The starting design was a nanobody (VHH) set against a ricin B lectin domain-containing protein from Oscillospiraceae. Every structure and effect described here was computed, and no binding was measured.

Target sequence: MTKRNVTARFASQTKYYRIVSKQSGKAIDVCDAAMESGILLEVNDKNNSDSQLWMIIPGQKSTCRFRNKATNKFFDVIEGGTKNGCWLHQWEEANASTQIWKIESTETADTYKIKSIAAEKYLDIVGISSVAGANLQLWQNTDGDNQEWKLELMEDFTPKKENKAKKTAPKAKSTTSKPKKITSKKAAEKFE

Starting nanobody: QVQLQESGGGLVEAGGSLRLSCLGSGLTVSLNLMGWFRQAPGKEREFVASIQGRDGSTNYADSVKGRFTISRDNAKNTVYLQMSSLKPEDTAVYYCAGSRRGKEVVWGQGTQVTVSS

Numbering runs sequentially along each chain, not by an antibody scheme. The binder used both framework and loops. Its Leu33, Phe37 and Ala97 gathered around target Trp87, while its Ser99 and Val105 lay against target Leu40. Binder CDR2 reached target Gly127, Ser129, Gln137 and Trp139. Salt bridges joined binder Glu46 to target Lys83 and binder Arg101 to target Glu42. Each trial mutated the parent sequence, meaning the best binder so far.

## Trial 1: Leu33Pro/Val105Met

Leu33 in CDR1 rested on target Trp87 and Asn135, and Val105 in CDR3 on target Leu40. The double mutant was predicted to bind worse and was dropped. It could not be placed reliably on the target, so no contacts showed which mutation was responsible.

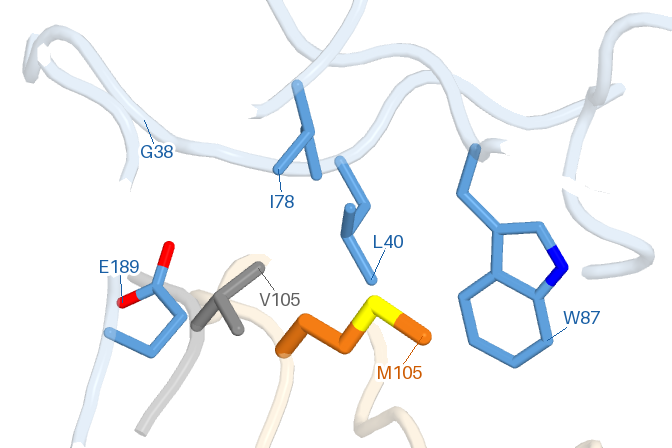
Val105Met, with the old side chain gray, the new one orange, and target Gly38, Leu40, Ile78 and Trp87 blue. The close-ups each come from a single predicted structure, whose polar contacts are dashed; the discussion ignores those that don't recur across predictions.

## Trial 2: Ser57Ile/Val105Met

Ser57 in CDR2 touched target Gly127, and Val105 touched target Leu40. Predicted to bind better, this pair became the parent sequence. Ile57 stayed against Gly127, while Met105 reached target Ile78 and Trp87 as well as Leu40. Binder Glu44 also gained a hydrogen bond to the backbone of target Thr82. The longer, flexible methionine plausibly covered this hydrophobic patch more fully, though neither mutation was tested alone.

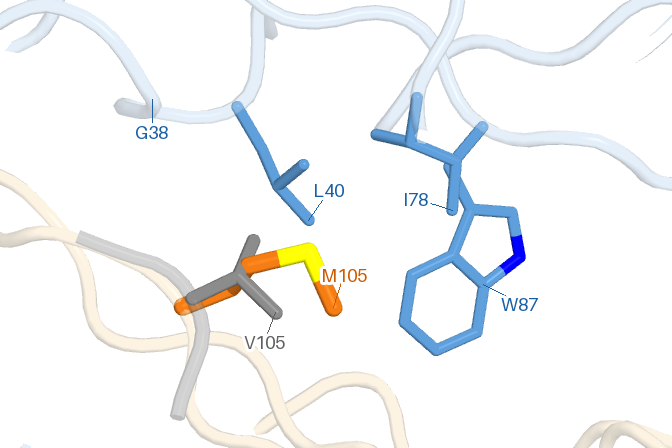
Val105Met beside target Gly38, Leu40, Ile78 and Trp87.

## Trial 3: Gln52Asn

Gln52 in CDR2 only grazed target Ser129, Ala134 and Asn135. The mutant was predicted to bind about as well as the parent sequence and was not adopted. The shorter amide hydrogen-bonded to the backbone of target Val126, perhaps gaining no more than it lost in bonds to water.

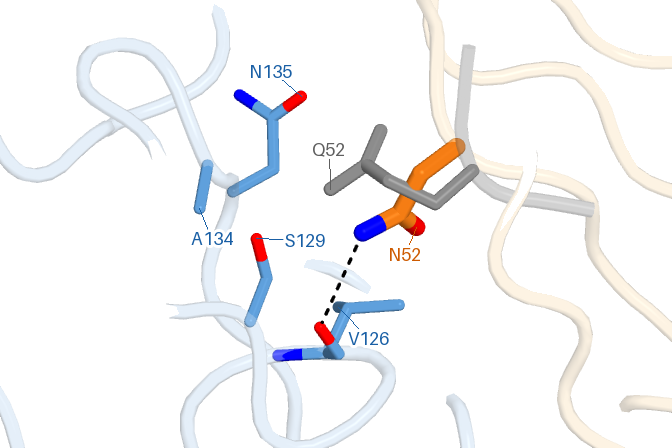
Gln52Asn with target Val126, Ser129, Ala134 and Asn135.

## Trial 4: Leu33Pro

In the parent sequence, Leu33 now contacted target Trp87, Val126 and Asn135. With proline there, the design was predicted to bind far worse. Pro33 kept only Asn135, binder Ala97 lost target Trp87, and binder Glu104 lost target Gly38. Proline probably lacked the reach to cover this hydrophobic surface, and may also have strained the backbone.

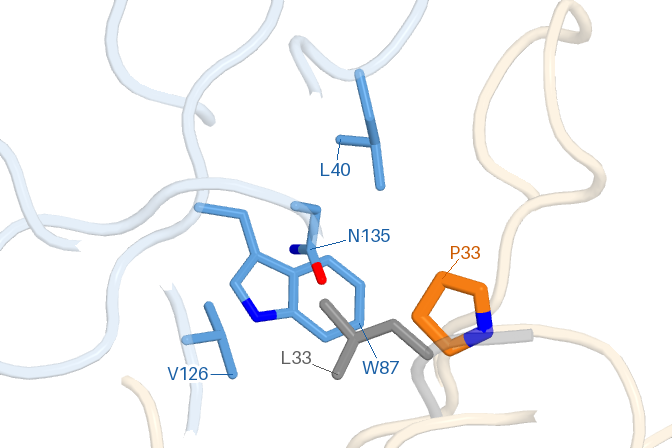
Leu33Pro near target Leu40, Trp87, Val126 and Asn135.

## Trial 5: Leu33Ala

Alanine replaced the same leucine, which spanned target Trp87, Val126 and Asn135. This variant was predicted to bind far worse. Ala33 still touched Trp87, but the nanobody shifted: its Phe37 left target Ile78 and Trp87, and its Ala97 left Trp87. Leucine's bulk therefore seemed to help seat the surrounding contacts.

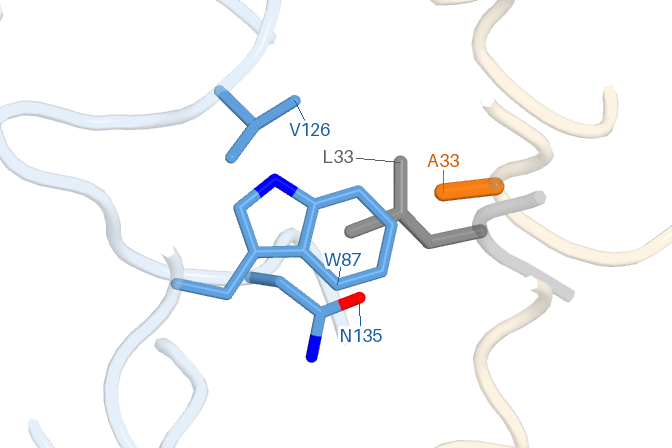
Leu33Ala with target Trp87, Val126 and Asn135.

## Trial 6: Ala97Val/Arg101Val

In CDR3, Ala97 sat against target Trp87, while Arg101 touched target Cys31 and paired with target Glu42. The double mutant was predicted to bind far worse, with no dependable bound arrangement. Valine cannot form arginine's salt bridge, and at position 97 it may have crowded the tryptophan, but these effects could not be separated.

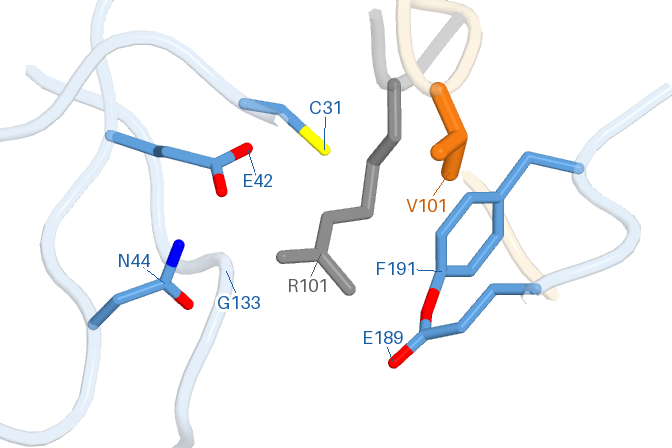
Arg101Val, overlaid on the parent sequence's pose, near target Cys31, Glu42, Asn44 and Gly133.

## Trial 7: Gly102Phe

Gly102 in CDR3 lay just within reach of target Cys31, Ala34 and Ile39. The phenylalanine variant was predicted to bind far worse. Its ring did meet target Cys31, Asp32 and Ala34, so the contacts did not explain the decline. The loop may have needed a backbone shape that only glycine adopts easily.

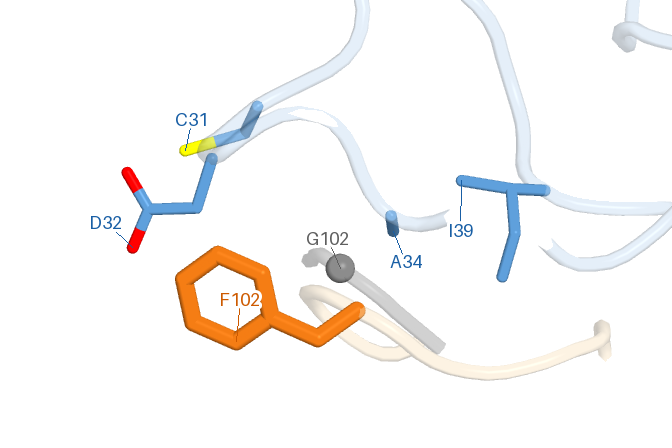
Gly102Phe beside target Cys31, Asp32, Ala34 and Ile39.

## Trial 8: Arg100Tyr

Arg100 in CDR3 leaned on Glu192, the target's last residue. With tyrosine in its place, the nanobody was predicted to bind far worse. Tyr100 found no stable partner, binder Glu44 lost target Lys83, and binder Asn59 lost its hydrogen bond to target Gln137. Arginine's charge may have suited the acidic chain end, although that would not readily explain the losses elsewhere.

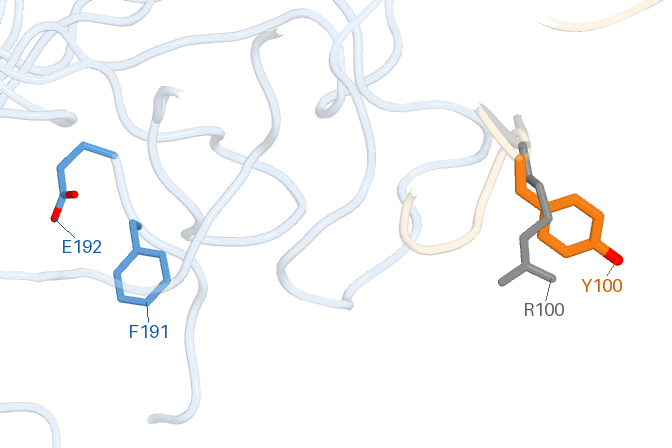
Arg100Tyr with target Phe191 and Glu192.

## Trial 9: Gly98Phe

Gly98 in CDR3 made only marginal contact with target Trp87. The mutant was predicted to bind far worse. Phe98 did not consistently touch the target, and binder Glu44 lost its hydrogen bonds to target Thr82 and its contact with target Lys83. The large ring may have disturbed the base of CDR3 and, through it, the framework's fit.

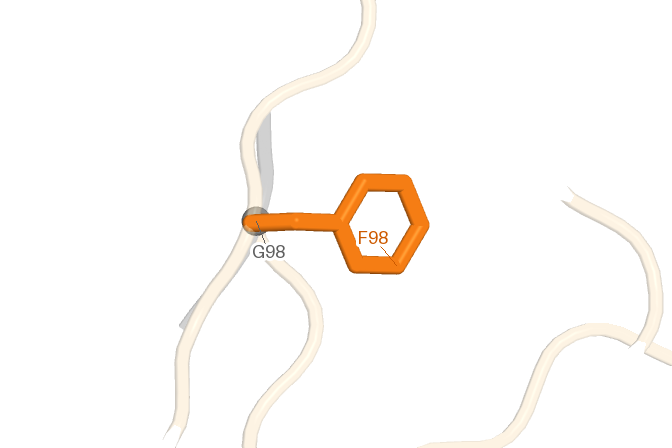
Gly98Phe, with no target residue near enough to be drawn.

## Trial 10: Gly102Glu

Glutamate replaced the glycine that skimmed target Cys31, Ala34 and Ile39. This design was predicted to bind far worse, and its position on the target was uncertain. Both an aromatic and an acidic residue had now fared badly here, suggesting a need for glycine's small size or flexibility.

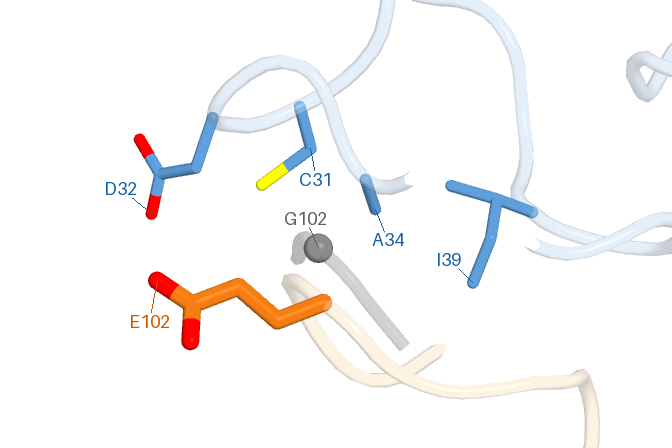
Gly102Glu near target Cys31, Asp32, Ala34 and Ile39.

## Trial 11: Leu33Trp/Asn59Trp

Leu33 lay on target Trp87, Val126 and Asn135, while Asn59 in CDR2 hydrogen-bonded to target Gln137 and touched target Trp139. Carrying both tryptophans, the nanobody was predicted to bind far worse. Trp33 kept Trp87 and Val126, and Trp59 met target Gly127, Ile128 and Trp139 but lacked the hydrogen bond. Binder Ser99 gained contacts with Trp87 and Asn135, yet binder Phe37 lost target Ile78 and Trp87, and binder Asp55 lost target Ser129. The added bulk apparently made new contacts at the expense of better ones.

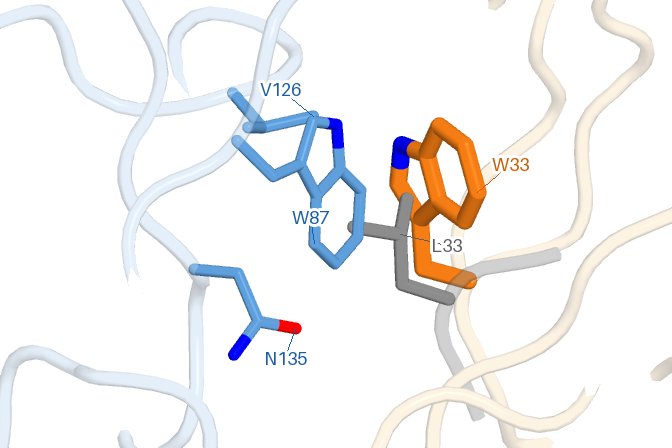
Leu33Trp with target Trp87, Val126 and Asn135.

## Trial 12: Leu33Ile/Gly35Ser

Both positions lay in CDR1, where Leu33 covered target Trp87, Val126 and Asn135 and Gly35 brushed Trp87. The pair was predicted to bind far worse and gave no trustworthy complex. Space around the tryptophan may have been too tight for isoleucine's different branching, serine's added atoms, or both.

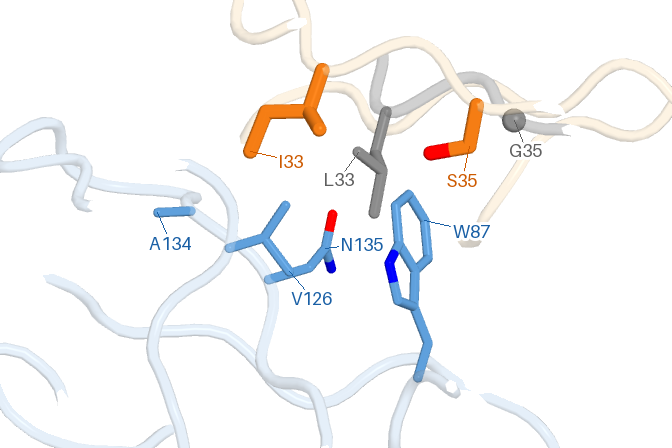
Leu33Ile/Gly35Ser beside target Trp87, Val126, Ala134 and Asn135.

## Trial 13: Ser99Asp/Gly102Leu

Ser99 in CDR3 contacted target Leu40, and Gly102 lightly touched target Cys31, Ala34 and Ile39. Predicted to bind far worse, the variant had no well-defined placement. A charge beside hydrophobic Leu40 could have been costly, but the earlier trials suggested that losing Gly102 might be enough.

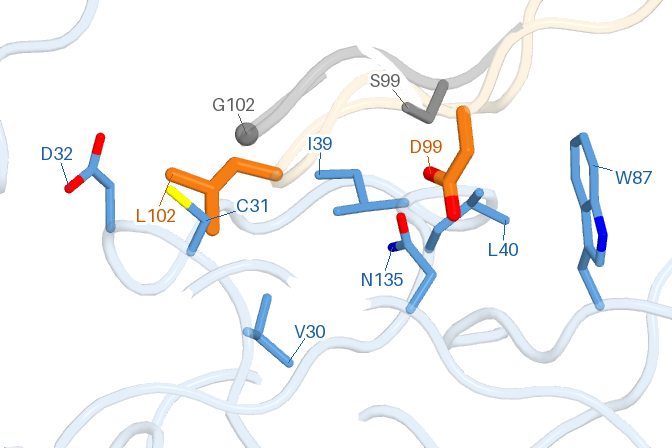
Ser99Asp/Gly102Leu, overlaid on the parent sequence's pose, near target Cys31, Ile39, Leu40 and Trp87.

## Trial 14: Leu31Arg/Arg100Gly

Leu31 in CDR1 grazed target Lys190, and Arg100 rested on target Glu192. This combination was predicted to bind far worse. Neither new residue held a lasting contact. Binder Lys103 gained a backbone hydrogen bond with target Leu40 and took over the salt bridge to target Glu42 from binder Arg101, which also left target Cys31. The exchange suggested a rearranged CDR3, consistent with Arg100 helping to position the loop, although Leu31Arg may have contributed.

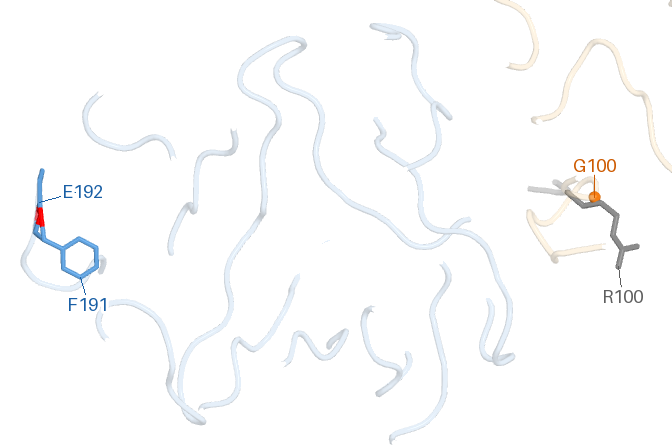
Arg100Gly near target Phe191 and Glu192.

## Trial 15: Glu104Arg

Glu104 in CDR3 lay against target Gly38. With the charge reversed, the design was predicted to bind better and became the parent sequence. Arg104 kept that contact and added a hydrogen bond to the backbone of target Ser37. Arginine is a long hydrogen-bond donor, which likely suited this loop, and its charge may also have been more welcome near target Glu36.

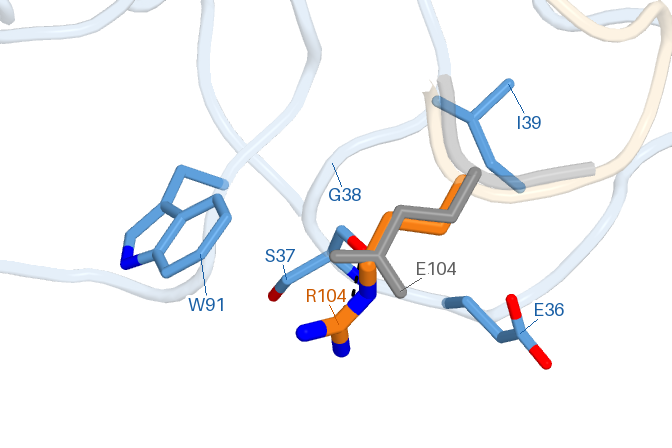
Glu104Arg with target Glu36, Ser37, Gly38, Ile39 and Trp91.

## Trial 16: Gly35Phe

Gly35 in CDR1 made faint contact with target Trp87. The phenylalanine mutant was predicted to bind far worse than the new parent sequence and could not be positioned with confidence. There was probably no room for a ring here, which would also fit the result for the pair containing Gly35Ser.

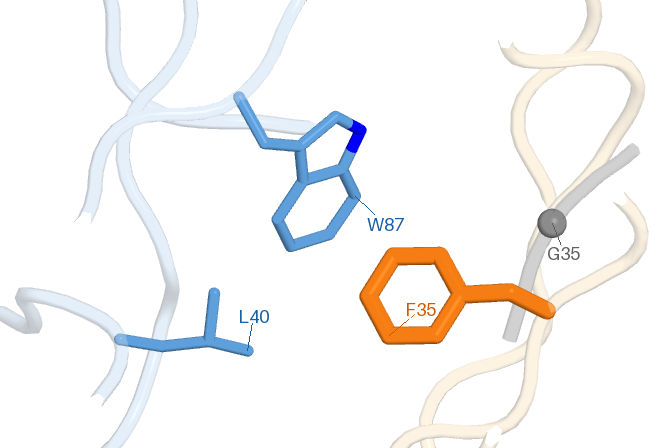
Gly35Phe beside target Leu40 and Trp87.

## The resulting design

The best design carried Ser57Ile/Glu104Arg/Val105Met. It was predicted to bind far better than the start, with a confidently modelled interface that included a backbone hydrogen bond between binder Met105 and target Gly38.

Final nanobody: QVQLQESGGGLVEAGGSLRLSCLGSGLTVSLNLMGWFRQAPGKEREFVASIQGRDGITNYADSVKGRFTISRDNAKNTVYLQMSSLKPEDTAVYYCAGSRRGKRMVWGQGTQVTVSS

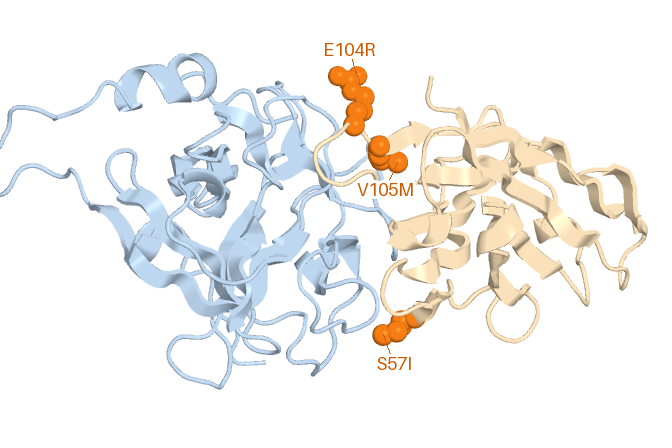
The whole final complex, with the target pale blue, the binder pale orange and the side chains changed from the start as orange spheres.

## What the predictions favored

The predictions favored a close hydrophobic fit around target Trp87, Ile78 and Leu40, supplied by binder Leu33, Phe37, Ala97, Met105 and Trp107. Leucine did best at position 33. A long, flexible side chain appeared to suit 105, though its gain came together with Ile57.

Polar contacts surrounded this patch. Binder Glu44 and Glu46 met target Thr82 and Lys83, while binder Asp55 and Asn59 hydrogen-bonded to target Ser129 and Gln137. In CDR3, the favored design had arginines at 100, 101 and 104, facing target Glu192, Glu42 and the Ser37 backbone respectively.

The predictions argued against shortening binder Leu33, removing Arg100, or filling in Gly35, Gly98 or Gly102. Those glycines hardly met the target, yet every design that replaced one was predicted to bind far worse, as was every design that added an aromatic ring. The predicted gains came from larger side chains at positions already resting on the target, with the surrounding contacts preserved.